# An antibody Fv against the mRNA interferase MazF

Target, MazF from Actinomycetes: MSRWLKPWEVWWLDFDPTAGHEQRGHRPALVVSSPFHLALTGGALVSVLPLTSRERPGWLHRVRIDIPGHRAGWAITEQIRTVSAARLTGRTPIHRLTPEQVAEVRSVLRQMIDL

Starting antibody Fv: VH: QVQLVQSGAEVKKPGSSVKVSCKASGGSLSNHFISWVRQAPGQGLEWMGWIVPKYGVPNYAQKFQGRVIITADESSNTAYMELNSLKSEDTAVYYCAKNGQSITEYGLNFDGYGLDIWGQGTMVTVSS VL: DIVLTQTPLSLPVSLGDQASISCRSSQSAVDPFGDTLFHWYLQKPGQSPKLLIYKVSNRFSGVPDRFSGSGSGTDFTLKISRVEAEDLGVYFCSQTGLAFRTTFGAGTKLELK

This is the structural model for those sequences.
């Protein structure tokens, strides 16, 4: 219904620069852009953390994100990327983090980015 | 029922500056992209840039980068466009217009209608 | 930088005629929700431009159903099924691209023969 791009949403994202019949290089990604960043670029750019389906026990910088109706993903907090919003796919987000999930990601991300 | 009312016509000399105001009533500009568009006599429409008043963040068309300053004052619900180093080819009607898209602490909304509300225009004449 | 090419630049008509205006974009642009931010404006003599059609085919509030928009990708069309005197003026196509940067076509003057 409403067409909102929000901080802390998980979207499918095309990380591949090449269009066409590739391995379906879609991966979920967590939007970490602030509203200020979204305003600054008029929504042209979005900062994201990729999610991986691979569990790495003991890797403290990977934050588990449970998404209702989906397999668990781990936010890769050391791999923040700023990409074109044109790479967002699926036309809707698949999840928005709960306040508890946000707090966890923020806590770990601060260790990666010196905030 | 947002309405945009612009400041009055101005006559300017080459090399000077002009600052046009755009005051909104019936709604707040703060969460919107407010564009400035000009039209030289007998010519088409030319987008100059926008501002988001909530954040004070402007974006300028490349042609005007370095000569245009777009600002806003949330307390007076007014946007401003200042064009410097005026030349005769800057003679035009200058419009402010509201984008339907909005930005809040909730995020960026894409439900807008393009430039849905326009000011009445401000004629700026640059002559020796 | 998106360039919009409108054709024709002048369209003489008789009242009651069907009118068709084309606009070609140099680039396709789609927002994250799949919408094409392509719009049509009408500027009547002595007035500010007014939004007519938004997102390719949606009539803005108060716009008569004789106006219709269509298109996809880079090719867009505005049609008026039966031109009335109040429809005379200059029609501009517009596309909002990256960073909500806006481009206008050169305009099409709809005028009586």
């Amino acid at each position: 219904m409403s067409r909102w791009l929000k901080p802390w949403e998980v979207w499918w994202l095309d990380f591949d620069p090449t269009a066409g019949h590739e391995q379906r290089g879609h991966r979920p990604a967590l939007v970490v852009s602030s509203p200020f960043h979204l305003a600054l670029t008029g929504g042209a750019l979005v900062s994201v953390l990729p999610l991986t389906s691979r569990e790495r026990p003991g890797w403290l910088h990977r934050v588990r994100i449970d998404i209702p109706g989906h397999r668990a993903g781990w936010a890769i907090t050391e791999q923040i990327r700023t990409v074109s919003a044109a790479r967002l796919t699926g036309r809707t987000p698949i999840h928005r983090l709960t306040p508890e999930q946000v707090a966890e990601v923020r806590s770990v991300l601060r260790q990666m980015i010196d905030l | 029922q947002v309405q945009l009312v612009q400041s009055g016509a101005e006559v300017k000399k080459p090399g000077s500056s002009v600052k046009v105001s755009c005051k909104a009533s019936g709604g707040s500009l703060s969460n919107h992209f407010i564009s400035w568009v000009r039209q030289a006599p007998g010519q088409g429409l030319e987008w100059m840039g926008w501002i988001v008043p909530k954040y004070g963040v402007p974006n300028y068309a490349q042609k005007f980068q370095g000569r245009v300053i777009i600002t806003a004052d949330e307390s007076s619900n007014t946007a401003y466009m200042e064009l410097n180093s005026l030349k005769s080819e800057d003679t035009a009607v200058y419009y402010c217009a509201k984008n339907g898209q909005s930005i809040t602490e909730y995020g960026l909304n894409f439900d807008g209608y393009g430039l849905d509300i326009w000011g009445q225009g401000t004629m700026v004449t640059v002559s020796s | 930088d998106i360039v919009l090419t409108q054709t024709p630049l002048s369209l003489p008509v008789s009242l009651g005629d069907q009118a068709s205006i084309s606009c070609r974009s140099s680039q396709s642009a789609v927002d994250p929700f799949g919408d094409t931010l392509f719009h049509w404006y009408l500027q009547k003599p002595g007035q500010s431009p007014k939004l007519l059609i938004y997102k390719v085919s949606n009539r803005f509030s108060g716009v008569p159903d004789r106006f219709s928009g269509s298109g996809s990708g880079t090719d867009f069309t505005l049609k008026i099924s039966r031109v009335e005197a109040e429809d005379l003026g200059v029609y501009f196509c517009s596309q909002t691209g990256l960073a909500f940067r806006t481009t206008f076509g050169a305009g099409t003057k709809l005028e009586l023969k």

## The site

The antibody was modelled against the target's N-terminal segment, from Ser2 to Lys6, and a stretch running from helical Pro35 to loop residue Ala44. Heavy-chain CDR-H3 lay along the N-terminal segment, CDR-H2 covered the helix, and light-chain CDR-L1 met target Arg3, Trp4, Trp11 and Leu88.

All structures and binding changes described here came from computation, and none was measured. Residues are numbered sequentially along each chain, not by an antibody numbering scheme. Each trial was compared with the template, the best design up to that point.

## CDR-L1 and the target's basic residues

The first trial combined light-chain P32M and L37N, and was predicted to boost binding. Pro32, in CDR-L1, had rested against target Trp11 and Leu88. Methionine kept those contacts and also reached Leu5, although heavy-chain Tyr106 loosened from Trp4. Position 37 made no steady contact as either residue. A longer, flexible side chain plausibly filled the hydrophobic patch better, but the mutations were not tested separately. Both entered the template.

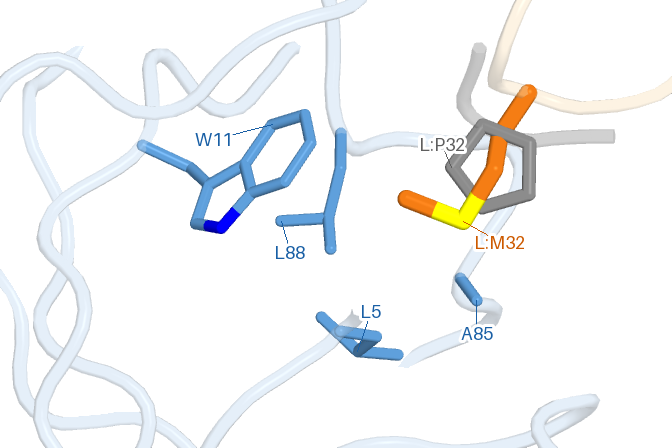
Light-chain P32M beside target Leu5, Trp11, Ala85 and Leu88, with the old side chain gray, the new one orange and target residues blue. Dashes in these pictures mark polar contacts in a single prediction; the discussion ignores those that don't recur across predictions.

With heavy-chain V57T, Y106L and G107R, the antibody was much less likely to bind, by the model. Val57 of CDR-H2 had packed against target Phe36 and Leu40, while Tyr106 and Gly107 of CDR-H3 had grazed the segment around Lys6. The variant could not be placed reliably. A hydroxyl against nonpolar residues, or an arginine near a lysine, could have been responsible. The template was retained.

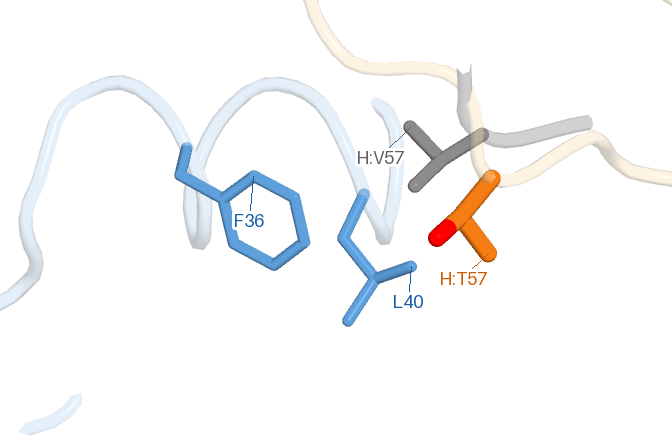
Heavy-chain V57T, overlaid on the template's pose, near target Phe36 and Leu40.

Heavy-chain Y106E, made alone, was expected to enhance affinity. The tyrosine had only brushed target Trp4, Lys6, Pro7 and Arg96. Glutamate packed against Trp4 and formed salt bridges with Lys6 and Arg96, suggesting that this basic patch was better served by a negative charge than by a loosely held ring. Glu106 was carried forward.

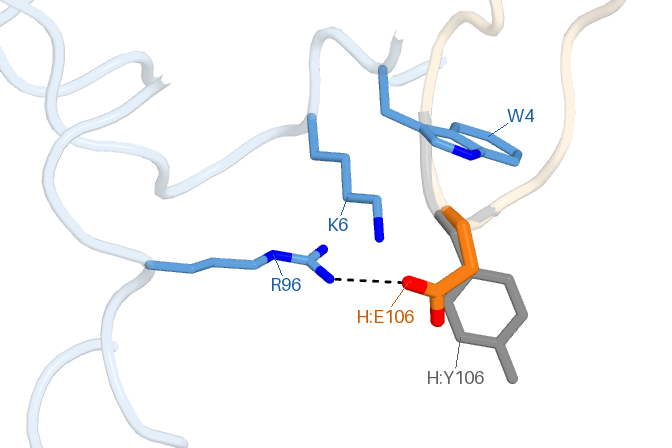
Heavy-chain Y106E with target Trp4, Lys6 and Arg96.

Light-chain D35P was predicted to diminish binding sharply. Asp35, in CDR-L1, had packed against target Arg3 and formed a salt bridge with it. Proline made no lasting contact, and heavy-chain Trp50 also lost touch with target Gly42. Removing the charge partner of Arg3 was the likely cost, though proline may also have distorted the loop. Asp35 stayed.

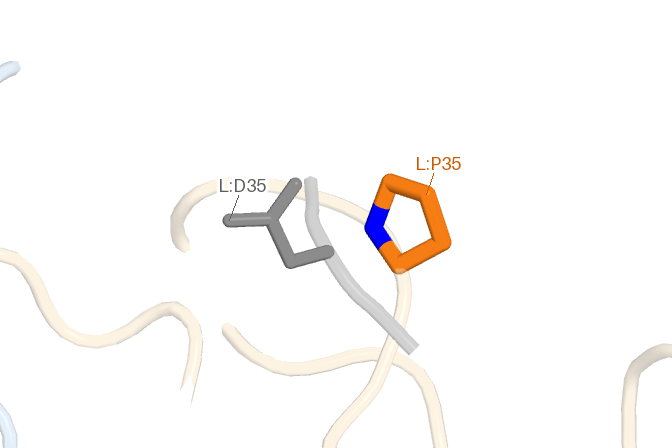
Light-chain D35P, with the template laid onto the variant's pose and no target residue near enough to draw.

## Aromatic residues around the site

The next trial joined heavy-chain V57F and G107A with light-chain F100Y, a set expected to hurt badly. In the template, Val57 met target Phe36 and Leu40, Gly107 lay lightly against the N-terminal segment and Leu38, and Phe100 of CDR-L3 covered Gly42. No dependable complex emerged. Each mutation added bulk, so crowding was a possible cause, but it could not be traced to one position. The set was dropped.

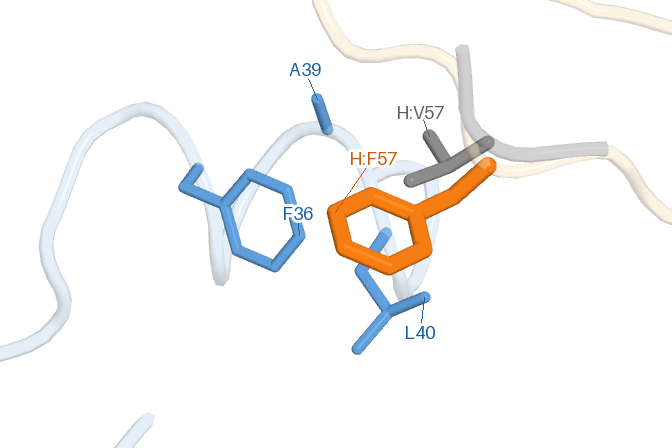
Heavy-chain V57F, overlaid on the template's pose, near target Phe36, Ala39 and Leu40.

A large loss of affinity was expected from heavy-chain F110L together with light-chain F33I. Leu110 preserved the backbone hydrogen bond to target Arg3 but gave up the ring's packing on that residue. Ile33, in CDR-L1, still touched Arg3 and made a backbone hydrogen bond to Arg91, yet lost Trp4 and Trp11. Heavy-chain Glu106 also slipped off Trp4. The smaller aliphatic side chains apparently could not replace flat rings against arginine and tryptophan, although their separate costs were unknown. Both phenylalanines remained.

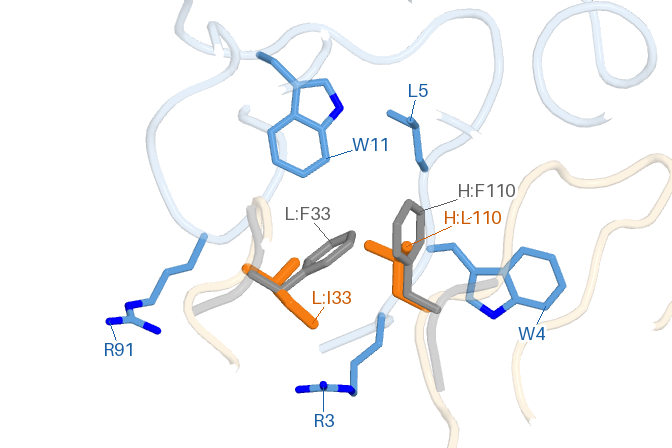
Light-chain F33I and heavy-chain F110L among target Arg3, Trp4, Leu5, Trp11 and Arg91.

Light-chain F38L left predicted binding essentially unchanged. Neither side chain at this CDR-L1 position touched the target consistently, which probably explained why the ring was dispensable here. The template kept Phe38.

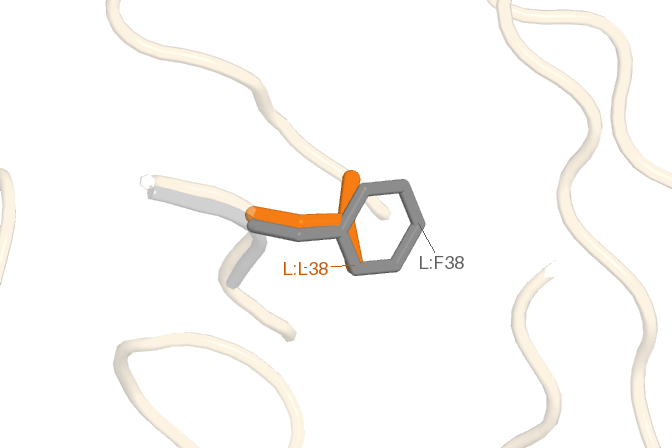
Light-chain F38L, with no target residue near enough to draw.

## The middle of CDR-H3 and neighbouring loops

Heavy-chain Y55M, L108F and N109I together made the antibody far less likely to bind, by the model. Tyr55 of CDR-H2 had covered target Pro35, Phe36 and Ala39. In CDR-H3, Leu108 had packed on Leu38 and hydrogen-bonded to Leu5 through the backbone, and Asn109 had lain against Trp4. The variant's position was too uncertain to yield contacts. The mutations may have disturbed the fit to the helix and the N-terminal segment at once, and none was kept.

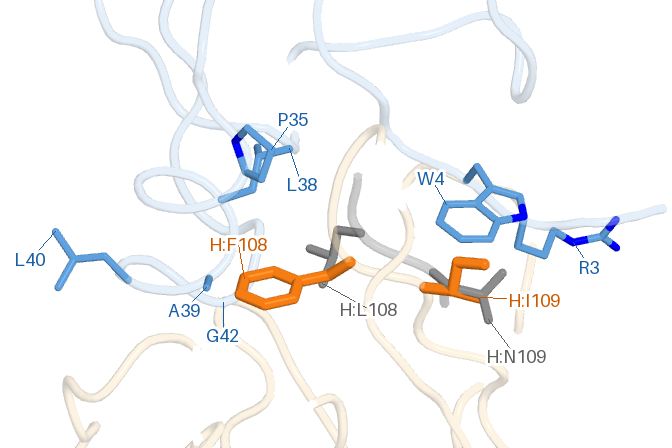
Heavy-chain L108F and N109I, overlaid on the template's pose, near target Arg3, Trp4, Pro35, Leu38, Ala39, Leu40 and Gly42.

Combining heavy-chain E105M and G107M with light-chain F33I was predicted to diminish binding greatly. Glu105 had only skimmed target Pro35, and Gly107 had made similarly faint contacts, whereas Phe33 had packed against Arg3, Trp4 and Trp11. No reliable binding mode was found. As in the other variants that replaced Gly107, a side chain there might have lacked room or altered the turn, but losing Phe33 was an equally plausible cause. The template stood.

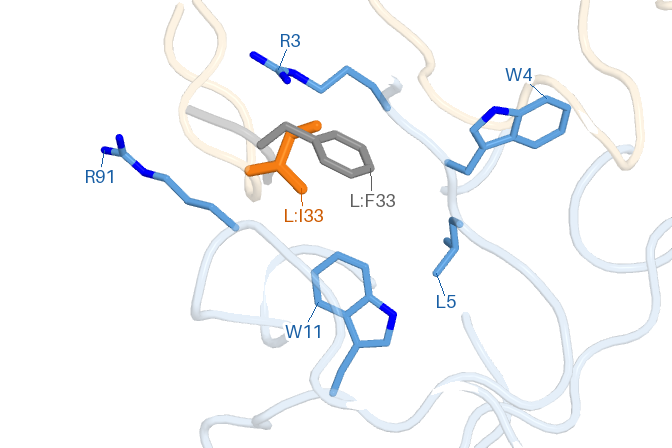
Light-chain F33I, overlaid on the template's pose, near target Arg3, Trp4, Leu5, Trp11 and Arg91.

Heavy-chain V52S and N109G, made with light-chain F33E, were expected to reduce affinity severely. Val52 of CDR-H2 had been in marginal contact with target Ala39, while Asn109 and Phe33 both bore on Trp4. The model settled on no clear arrangement. Glutamate might in principle have paired with Arg3, but the set removed much of the surface facing the target's tryptophans, and glycine may have loosened CDR-H3. These mutations were discarded.

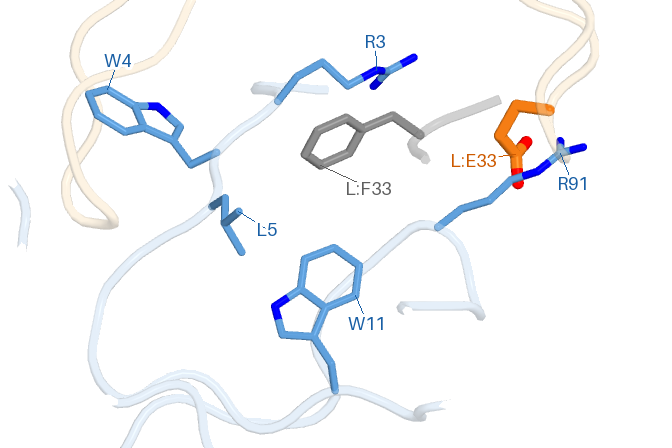
Light-chain F33E, overlaid on the template's pose, near target Arg3, Trp4, Leu5, Trp11 and Arg91.

On its own, heavy-chain L108W was expected to hurt considerably. Tryptophan retained leucine's backbone bond to target Leu5 and its packing on Leu38, and added Ala39. The surrounding heavy-chain contacts shifted, however: Phe33 and Trp50 left Gly42 for Ala39 and Leu40, respectively, Tyr55 lost Pro35, and Phe110 gained Trp4. The bulky indole seemed to push the helix out of its earlier fit, a cost the new contacts did not repay. Leu108 was retained.

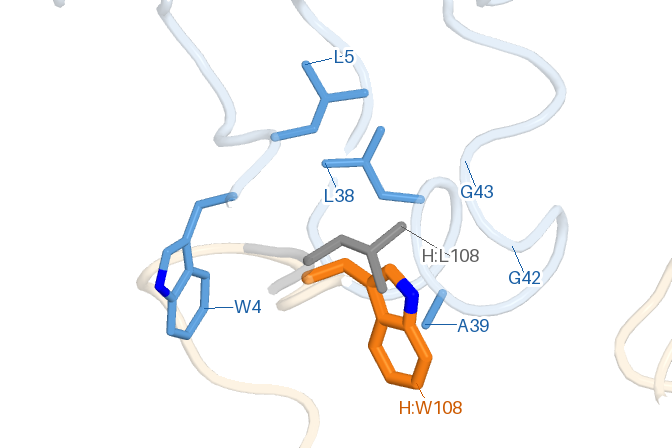
Heavy-chain L108W among target Trp4, Leu5, Leu38, Ala39, Gly42 and Gly43.

A trial of heavy-chain F33N with light-chain F33P and L98P gave a steep fall in predicted binding. Heavy-chain Phe33, in CDR-H1, had covered target Gly42, and its light-chain namesake had met Arg3, Trp4 and Trp11. Leu98 of CDR-L3 had lain loosely near Ala44 and Ser84. The variant had no well-defined pose, perhaps because aromatic surface was removed while prolines constrained the light-chain loops. The template was unchanged.

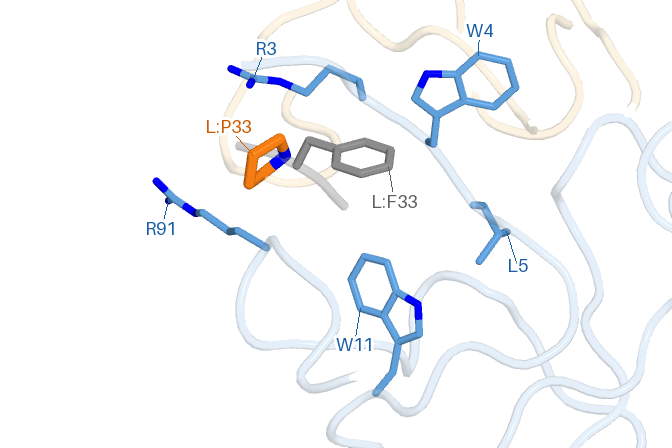
Light-chain F33P, overlaid on the template's pose, near target Arg3, Trp4, Leu5, Trp11 and Arg91.

## The flanks of CDR-H3

Heavy-chain P58A, I103V and D116A were together predicted to boost binding. Val103, in CDR-H3, packed on target Pro35 and Ala39 just as isoleucine had. Position 58 in CDR-H2 and position 116 in CDR-H3 had no steady target contact before or after. The contacts therefore did not explain the gain, and no single mutation could be credited. All three joined the template.

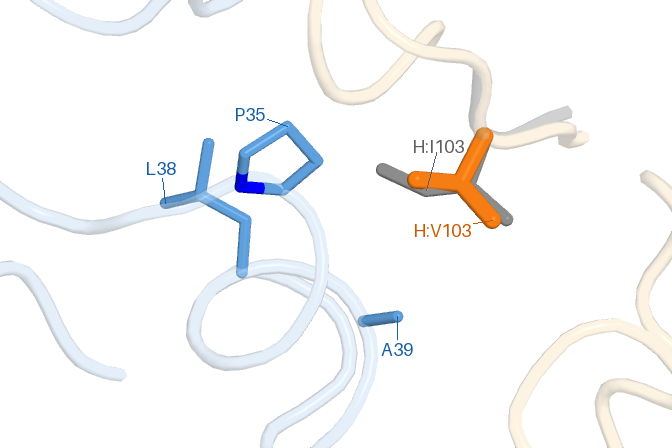
Heavy-chain I103V beside target Pro35, Leu38 and Ala39.

Heavy-chain F110Y paired with light-chain M32F was expected neither to help nor to hurt appreciably. Tyr110 kept phenylalanine's contacts with target Arg3 and Leu5, and also reached Gly43, hydrogen-bonding to its backbone. Phe32 held Trp11 and Leu88 but exchanged Leu5 for Ala85, and light-chain Asp35 lost its packing on Arg3. Gains and losses may have cancelled, or each may have been minor. Neither mutation was adopted.

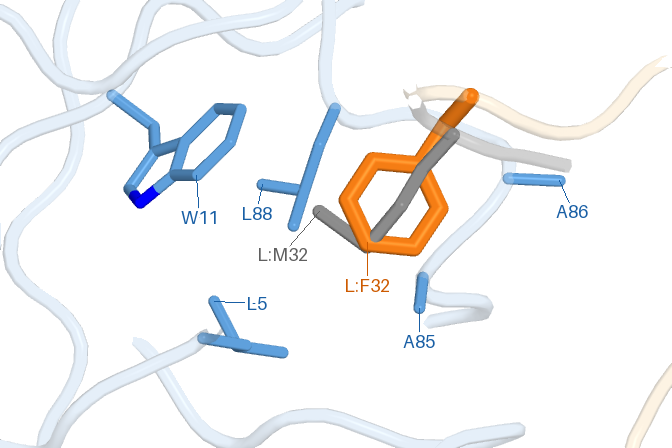
Light-chain M32F with target Leu5, Trp11, Ala85, Ala86 and Leu88.

The single mutation heavy-chain T104F left the antibody much less likely to bind, by the model. Thr104 had made only glancing contact with target Trp4 and Pro35, yet the variant could not be docked with confidence. So light a contact did not explain the size of the loss. A large side chain may have crowded the site or reshaped CDR-H3. Thr104 stayed.

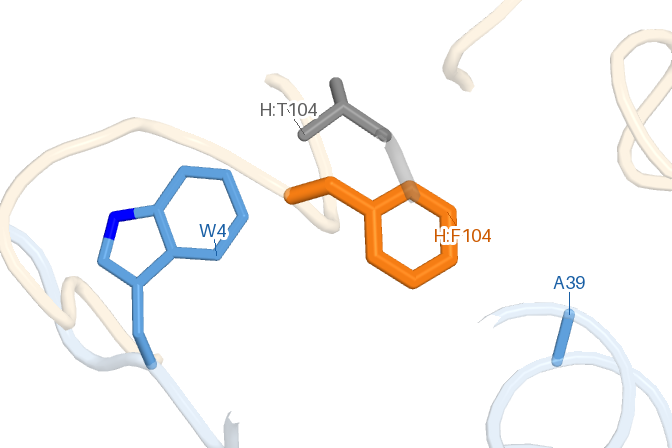
Heavy-chain T104F, overlaid on the template's pose, near target Trp4 and Ala39.

Heavy-chain T104K and F110Y, with light-chain L98F, were expected to reduce affinity markedly. The template's Thr104 bordered target Trp4 and Pro35, Phe110 engaged Arg3 and Leu5, and Leu98 packed on Ala44. No trustworthy pose was obtained. Tyr110 had been tolerated earlier, which pointed toward the other mutations. Lysine, like phenylalanine, may have been too large for position 104, though L98F could also have contributed. The set was not kept.

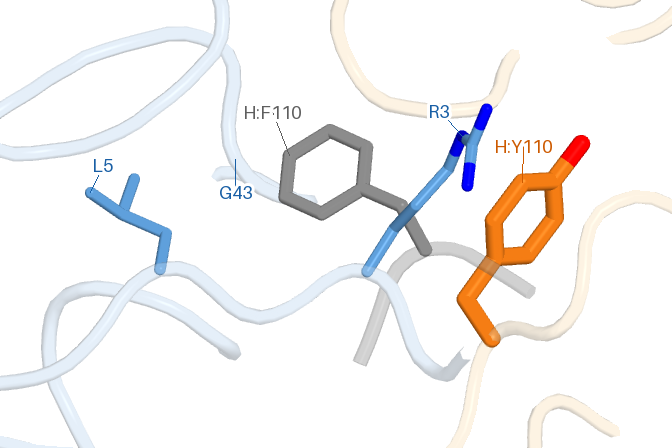
Heavy-chain F110Y, overlaid on the template's pose, near target Arg3, Leu5 and Gly43.

For heavy-chain D111F, the model predicted greatly diminished binding. Asp111 had packed against target Ser2 and Arg3, hydrogen-bonding to the serine and to the arginine's backbone. The variant found no convincing position on the target. A phenyl ring cannot reproduce those bonds and was probably too bulky for this polar spot. Asp111 was retained.

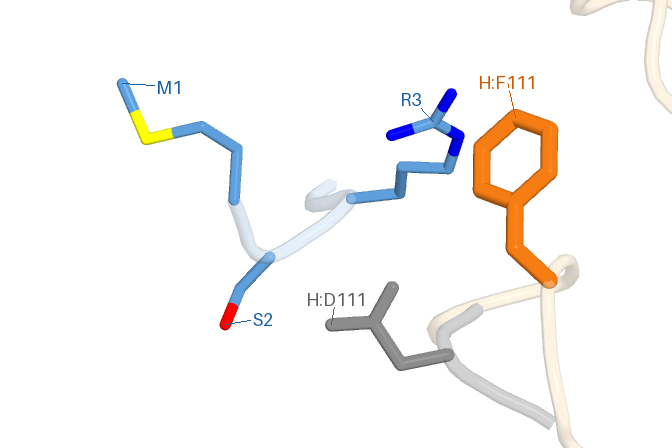
Heavy-chain D111F, overlaid on the template's pose, near target Met1, Ser2 and Arg3.

## The assembled interface

The best design carried light-chain P32M and L37N with heavy-chain P58A, I103V, Y106E and D116A. Its interface was modelled with confidence, and it was predicted to bind far better than the starting antibody.

Final antibody Fv: VH: QVQLVQSGAEVKKPGSSVKVSCKASGGSLSNHFISWVRQAPGQGLEWMGWIVPKYGVANYAQKFQGRVIITADESSNTAYMELNSLKSEDTAVYYCAKNGQSVTEEGLNFDGYGLAIWGQGTMVTVSS VL: DIVLTQTPLSLPVSLGDQASISCRSSQSAVDMFGDTNFHWYLQKPGQSPKLLIYKVSNRFSGVPDRFSGSGSGTDFTLKISRVEAEDLGVYFCSQTGLAFRTTFGAGTKLELK

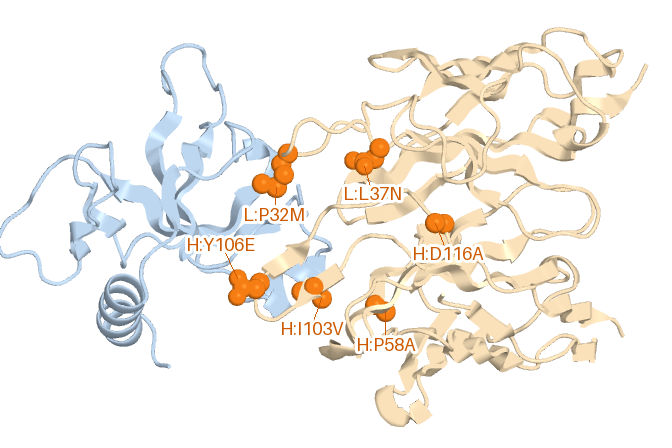
The whole final complex, with the target pale blue, the antibody pale orange and side chains that differ from the start as orange spheres.

At the target's N-terminal segment, the predictions favored acidic side chains: heavy-chain Glu106 for Lys6 and Arg96, light-chain Asp35 for Arg3, and heavy-chain Asp111 for hydrogen bonds to Ser2 and Arg3. Each was supported by a single-mutation trial. Heavy-chain Leu108 and Phe110 held the same segment through backbone hydrogen bonds.

Nearby, the model favored aromatic rings at heavy-chain 110 and light-chain 33, and a sizeable hydrophobic residue at light-chain 32 facing Trp11 and Leu88, although that evidence came from combined mutations. The target's helix was covered by heavy-chain Tyr55 and the modest aliphatic side chains of Val57, Val103 and Leu108. Heavy-chain Phe33 and Trp50 and light-chain Phe100 lay against Gly42.

The predictions disfavored removing the acids and placing large rings at heavy-chain 104, 108 or 111. Every variant that replaced heavy-chain Gly107 or light-chain Phe33 also fared much worse, though neither was changed alone. Overall, the model favored charge matching and a close fit over added bulk, even where a larger side chain touched more of the target.